Researcher: The target is the Restriction system protein Mrr-like N-terminal domain-containing protein from Limosilactobacillus.

Target sequence: MFEYENLPRDKKEDYLELAILKYLQIVQEPVERAQVLAYLSEHDIFLPHEEFEPNSNGTDLKIKPRFSFALTSLEHAGLIYHPQHGIMALTDLGNKVRTSDTHIVKELVRSGWRKYNANKDKK

Starting minibinder sequence: SLAILRRFGVSEEQSRAIDRQFTERYAKVKARFGDDFTADDVVALLKAIFRRVATPDQARALDRFLDVLEEYARRHGLTAEEFVRLYRERAGQ

Modeller: All the structures and binding effects discussed here are computed predictions rather than measurements.

Researcher: What does E81A, in the binder's helix 5, do?

Modeller: Predicted affinity stays about the same. Neither glutamate nor alanine has a lasting contact with the target here, which probably explains why the charge matters so little. Elsewhere, binder Lys47 comes to rest against target His43. The starting design remains the running best.

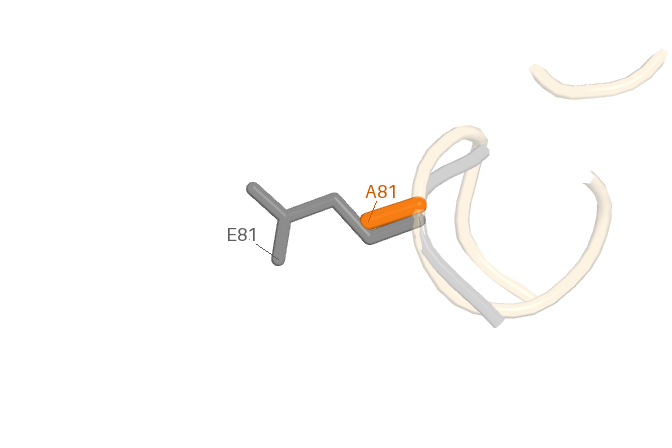
The binder's E81A swap, with the old side chain gray and the new one orange; target residues, blue in close-ups, are too distant to appear. Here and below, any dashes link polar atoms that lie close in one sampled model; the discussion ignores those that don't recur across predictions.

Researcher: And A48Y, in helix 3?

Modeller: That variant is predicted to bind worse. Binder Ala48 sits against target Val27. Tyrosine keeps that contact, reaches target Gln35 and hydrogen-bonds to target Glu29. However, binder Arg32 loses hydrogen bonds to the target's Gln25 and Val97 backbone, and binder Asp41 loses its bond to target Tyr39. The large ring may shift the binder out of position, so alanine stays.

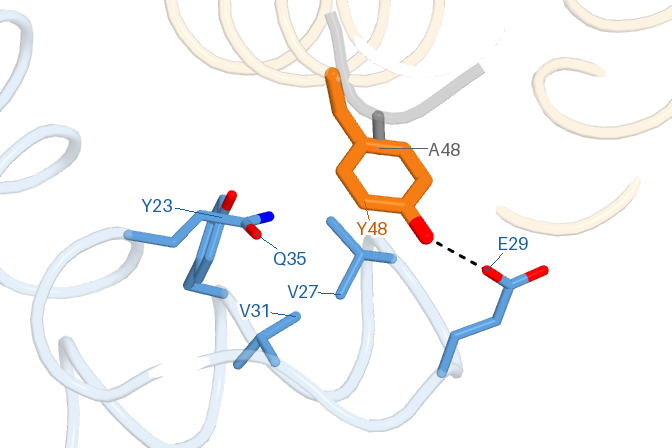
A48Y beside target Tyr23, Val27, Glu29, Val31 and Gln35.

Researcher: What about Q21R/V42A/L66A, across helices 2, 3 and 4?

Modeller: Predicted affinity increases, and this becomes the running best. None of these positions steadily touches the target before or after, so the effect looks indirect, perhaps through how the helices settle together. Binder Arg25 gains a hydrogen bond to the backbone of target Ile26, binder Val29 meets that same residue, and binder Phe33 meets target Gln25, while binder Ala44 leaves target Tyr23. This variant cannot say which swap is responsible.

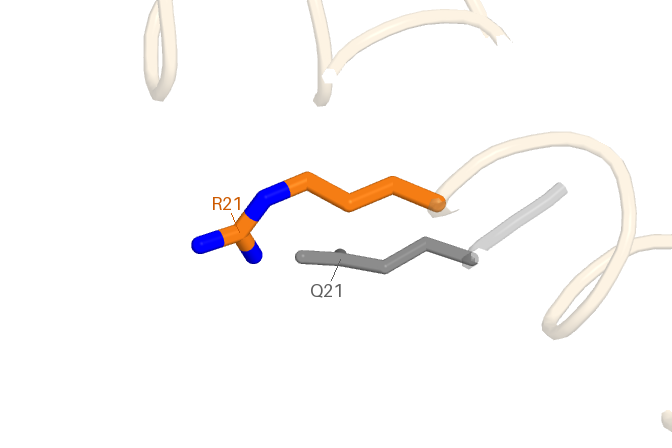
The binder's Q21R swap, with no target residue near enough to draw.

Researcher: On that background, how does L45I in helix 3 fare?

Modeller: Predicted affinity decreases sharply, so leucine stays. Both side chains touch target Ile26, but isoleucine branches closer to the backbone, which may alter the fit. Binder Arg25 trades its bond to the target's Ile26 backbone for a salt bridge with target Glu29. Binder Arg32 loses its hydrogen bond to target Gln25, and binder Phe33 leaves target Lys22. Further new contacts with target Gln28 and Glu29 apparently do not compensate.

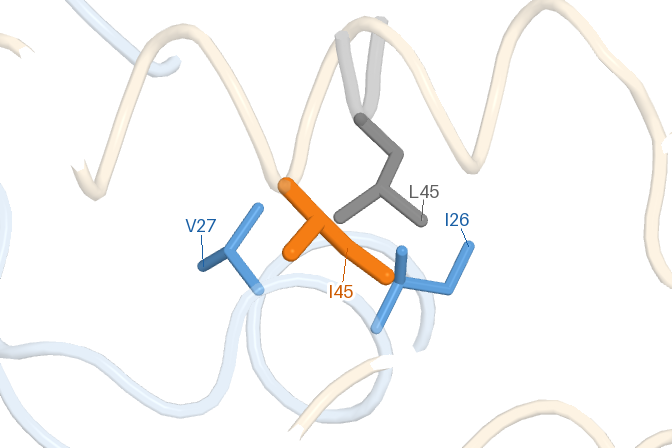
L45I next to target Ile26 and Val27.

Researcher: What happens with R51E, further along that helix?

Modeller: It is predicted to bind worse, and arginine is kept. Either residue lies against target Gln35, so the contacts do not explain the difference. One possibility is that a negative charge is unwelcome near the target's Glu29 and Glu32.

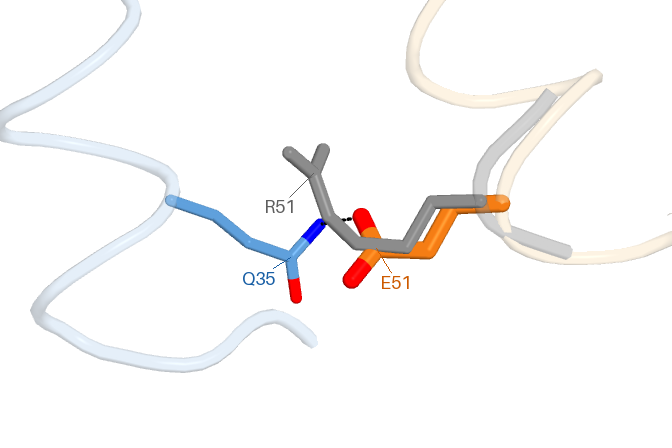
R51E alongside target Gln35.

Researcher: And A44N, also in helix 3?

Modeller: There is a large decrease in predicted affinity. Binder Ala44 nestles against target Tyr39 and His43. Asparagine keeps both, adds target Tyr23 and hydrogen-bonds to the histidine. Yet binder Val43 leaves that histidine, and binder Arg25 and Arg32 lose their hydrogen bonds to target Ile26 and Gln25, respectively. This aromatic patch seems to have little room for a larger, polar group. Alanine stays.

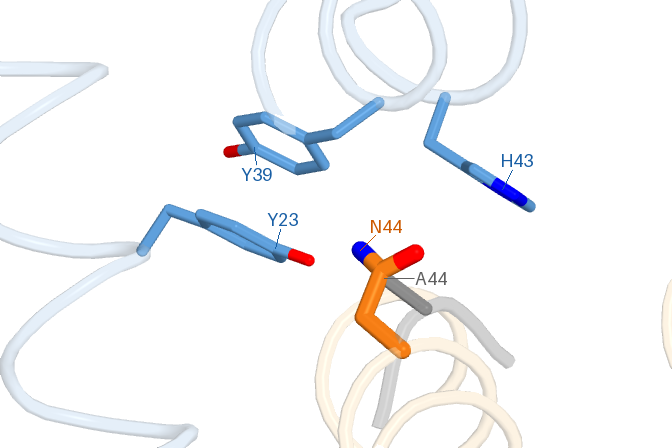
A44N among target Tyr23, Tyr39 and His43.

Researcher: How about F33I/D36M/F37D, in helix 2 and the following loop?

Modeller: The variant is predicted to bind far worse and is dropped. In the running best, binder Phe33 covers target Lys22, Gln25 and Ile26, binder Phe37 also touches that isoleucine, and the backbone of binder Asp36 hydrogen-bonds to the lysine. The variant has no reliable placement on the target, so its contacts are unknown. Losing both rings plausibly strips hydrophobic cover from this patch, but the swaps cannot be judged separately.

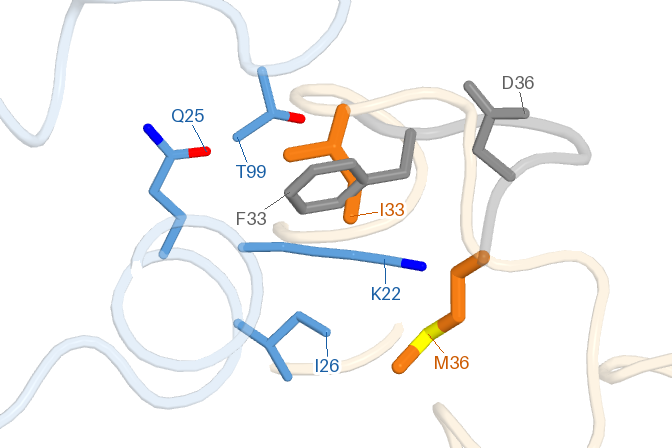
F33I and D36M overlaid on the earlier design's pose, with target Lys22, Gln25, Ile26 and Thr99.

Researcher: What does L45K do in helix 3?

Modeller: Predicted affinity decreases steeply, and leucine is retained. Lysine gives up target Ile26 to lie against target Val27 and hydrogen-bond to its backbone. Binder Arg25 and Phe37 also lose target Ile26, and binder Asp36 loses target Lys22, while contacts appear at target Gln28 and Glu29. As isoleucine causes a similar drift, this position appears to need leucine's shape as well as its hydrophobicity.

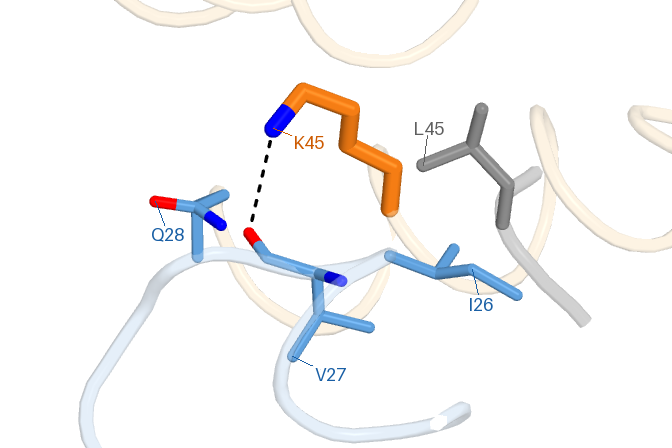
L45K with target Ile26, Val27 and Gln28.

Researcher: And D41E, earlier in the same helix?

Modeller: It is predicted to bind about as well as the running best, which keeps aspartate. Glutamate preserves the salt bridge to target Lys22 and the contact with target Ile26, though it loses the hydrogen bond to target Tyr39 and some nearby packing shifts. That suggests the charge pairing matters more than the exact side-chain length.

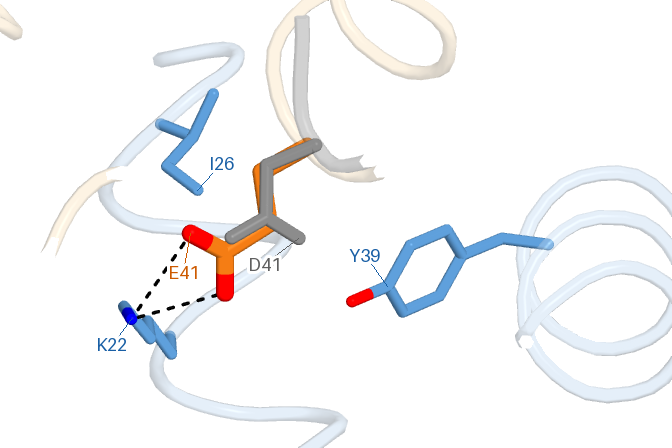
D41E near target Lys22, Ile26 and Tyr39.

Researcher: What comes of F33W/K47R/R51Y, in helices 2 and 3?

Modeller: Predicted binding is much worse, so none of these carries forward. The swaps alter binder Phe33 on the target's Ile26 patch, binder Lys47 with its salt bridge to target Glu42, and binder Arg51 against target Gln35. No dependable bound arrangement emerges to show what replaces those contacts. The bulkier tryptophan might crowd its site, but either other swap could be responsible.

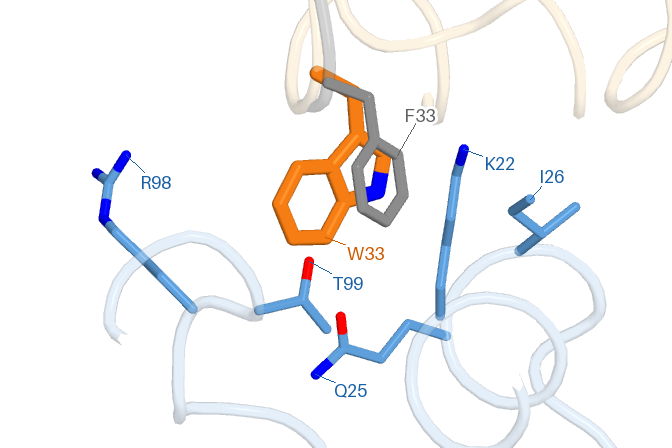
F33W superimposed on the earlier design's pose, with target Lys22, Gln25, Ile26, Arg98 and Thr99.

Researcher: What about K47F alone?

Modeller: Predicted affinity decreases greatly. From helix 3, binder Lys47 pairs with target Glu42 and leans on target His43, whereas phenylalanine finds no steady partner. Binder Glu70 gains some packing against that histidine, but a ring cannot supply the positive charge that this spot seems to favor. Lysine stays.

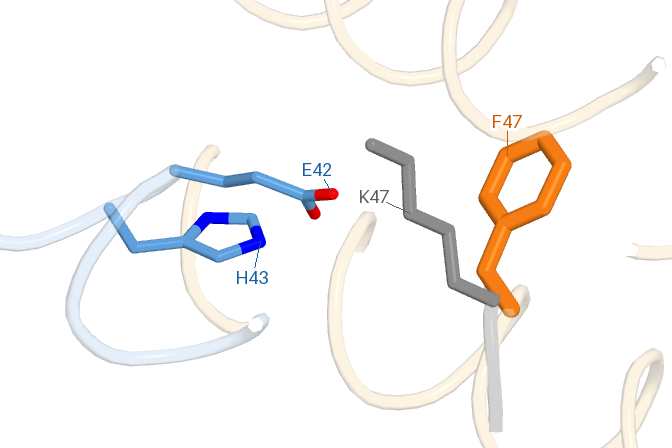
K47F beside target Glu42 and His43.

Researcher: And R32K/F33Y/T38S, in helix 2 and the loop after it?

Modeller: This combination is predicted to bind far worse and is set aside. Binder Lys32 keeps arginine's bond to the backbone of target Asn95 but loses the side-chain hydrogen bonds to target Gln25 and Asn95. Binder Tyr33 gains a hydrogen bond to target Gln25 while losing target Ile26. Binder position 38 has no lasting target contact either way. The lost bonds and hydrophobic contact are plausible causes, though neither is isolated.

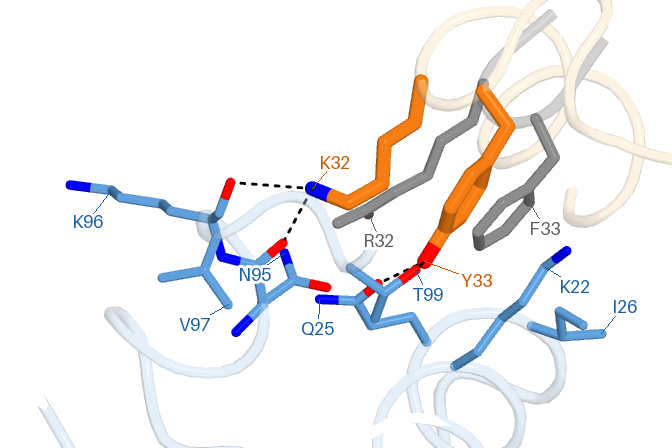
R32K and F33Y with target residues including Lys22, Gln25, Ile26 and Asn95.

Researcher: How does K47T/R51M/R52Q, all in helix 3, turn out?

Modeller: Predicted affinity decreases by a wide margin, leaving the running best unchanged. Binder Lys47 and Arg52 originally form salt bridges with target Glu42 and Glu29, and binder Arg51 touches target Gln35. The variant's position is too uncertain to assign contacts. Removing these positive charges together probably spoils the match with an acidic stretch of the target.

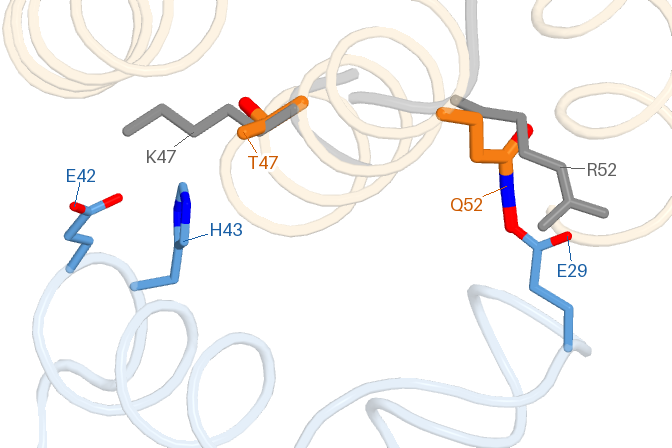
R52Q and K47T placed on the earlier design's pose, with target Glu29, Glu42 and His43.

Researcher: What does V29N do in helix 2?

Modeller: It is predicted to bind better, and it joins Q21R/V42A/L66A in the running best. Valine only rests against target Ile26. Asparagine keeps that contact and adds a hydrogen bond to the same residue's backbone, which valine's side chain cannot make. Binder Arg51 also gains a hydrogen bond to target Gln35. A compact amide seems able to reach the target backbone without disturbing the packing around it.

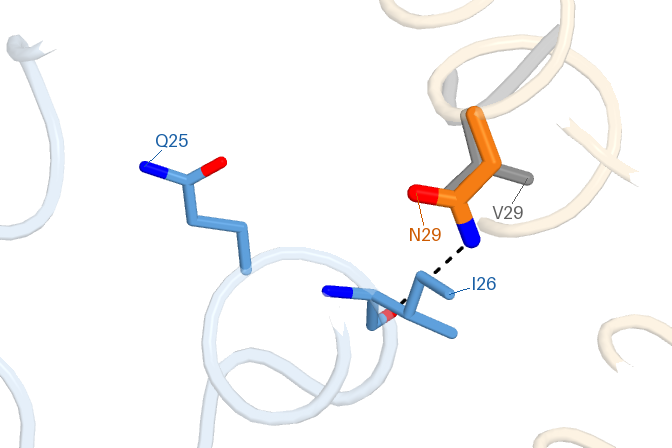
V29N next to target Gln25 and Ile26.

Researcher: And D40Q, near the start of helix 3?

Modeller: Predicted affinity is essentially unchanged, so aspartate stays. Both residues touch target His43, suggesting that this contact needs no negative charge. Binder Arg32 gains a bond to the backbone of target Val97, while binder Lys47 slips off the histidine.

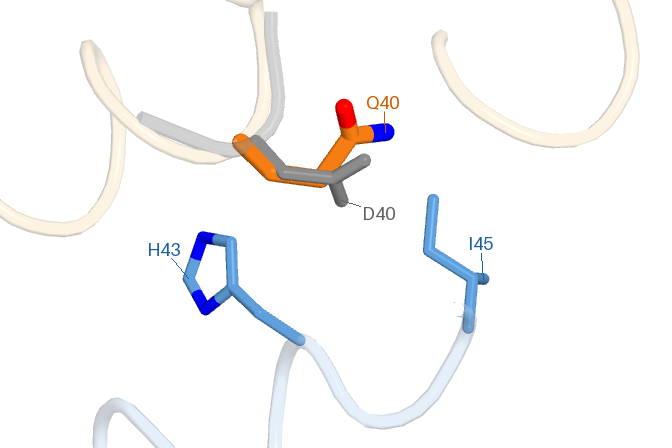
D40Q with target His43 and Ile45.

Researcher: What about A42V, restoring the original residue in helix 3?

Modeller: It makes no appreciable difference to predicted affinity, and the running best keeps alanine. Neither side chain steadily contacts the target. This suggests that the earlier gain from Q21R/V42A/L66A owes more to Q21R, L66A or both, although the binder now also carries Asn29.

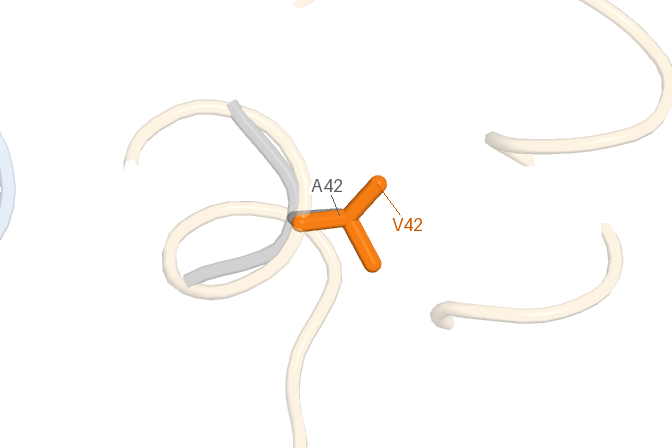
The binder's A42V swap, with no target residue within drawing distance.

Researcher: How does N29M fare in helix 2?

Modeller: The variant is predicted to bind much worse, so asparagine remains. Methionine still touches target Ile26 but loses the hydrogen bond to its backbone. Binder Arg51 gains a salt bridge with target Glu29, but binder Lys47 loses its bridge to target Glu42, binder Arg32 its bond to target Gln25, and binder Val43 its contact with target His43. Valine lacks the backbone bond too, so methionine's length may be an added problem.

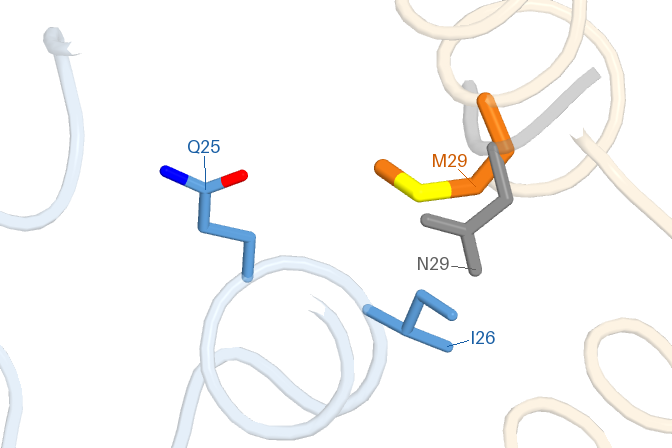
N29M beside target Gln25 and Ile26.

Researcher: And N29T/R32Y/F33T, together in that helix?

Modeller: A large decrease in predicted affinity keeps these out of the running best. They replace binder residues that hydrogen-bond to target Gln25, Asn95 and the Ile26 backbone, along with the ring lying on target Lys22 and Ile26. The modelled complex is too uncertain to reveal new contacts. Helix 2 probably loses much of its grip, but no single swap can be blamed.

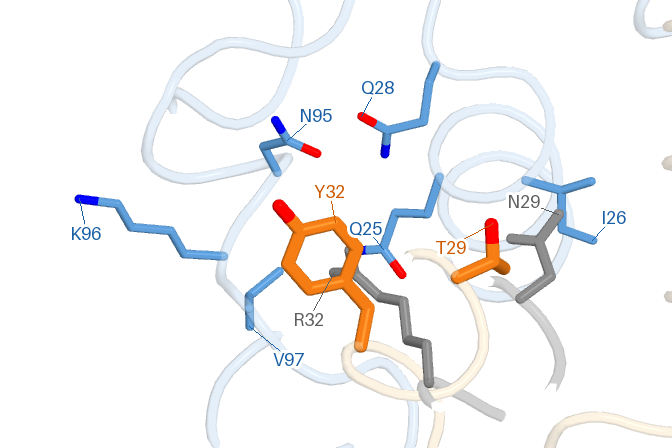
R32Y and N29T overlaid on the earlier design's pose, with target residues including Gln25, Ile26, Gln28 and Asn95.

Researcher: What does D40M do in helix 3?

Modeller: Predicted affinity holds about level, and aspartate is kept. Methionine also lies against target His43 and adds a hydrogen bond to it through its own backbone. As with glutamine, binder Arg32 gains a bond to the target's Val97 backbone and binder Lys47 leaves the histidine. Acidic, polar and hydrophobic side chains all seem acceptable here.

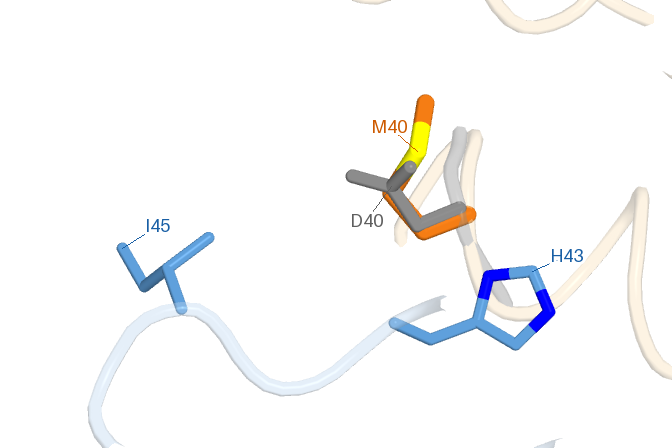
D40M near target His43 and Ile45.

Researcher: Which design is best overall?

Modeller: The one carrying Q21R/V29N/V42A/L66A, which is predicted to bind far better than the start, with a confidently modelled interface.

Final sequence: SLAILRRFGVSEEQSRAIDRRFTERYAKNKARFGDDFTADDAVALLKAIFRRVATPDQARALDRFADVLEEYARRHGLTAEEFVRLYRERAGQ

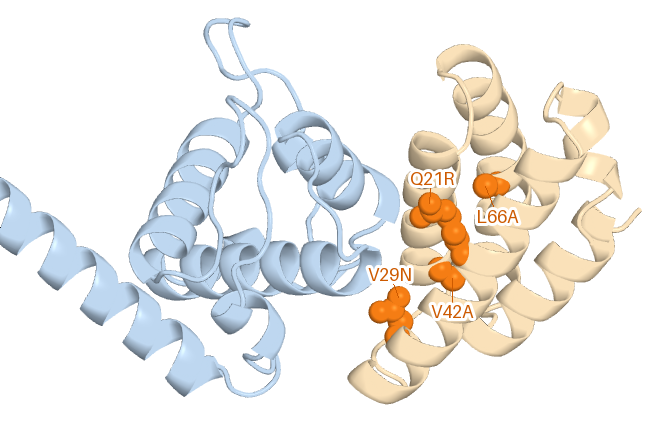
The whole final complex, with the target pale blue, the binder pale orange and the side chains that differ from the start as orange spheres.

Researcher: So what does this target want from a binder?

Modeller: The predictions favor a snug hydrophobic cover over target Ile26, supplied by binder Phe33, Phe37 and Leu45. Leucine's shape appears important, while the evidence for the phenylalanines comes only from contacts and combined swaps. Beside that patch, they favor a short amide at binder position 29 to bond with the target backbone, and probably arginine at binder position 32 to reach target Gln25 and Asn95.

Along helix 3, they favor complementary charges: an acid at binder position 41 for target Lys22, and binder Lys47, Arg51 and Arg52 for target Glu42, Glu32 and Glu29, respectively. Small side chains suit binder positions 44 and 48, while binder positions 40, 42 and 81 tolerate the swaps tried.

They argue against enlarging those interface alanines, replacing binder Leu45, putting methionine at binder position 29, or removing or reversing those positive charges. Extra contacts at one position can come with lower predicted affinity when established ones are lost elsewhere.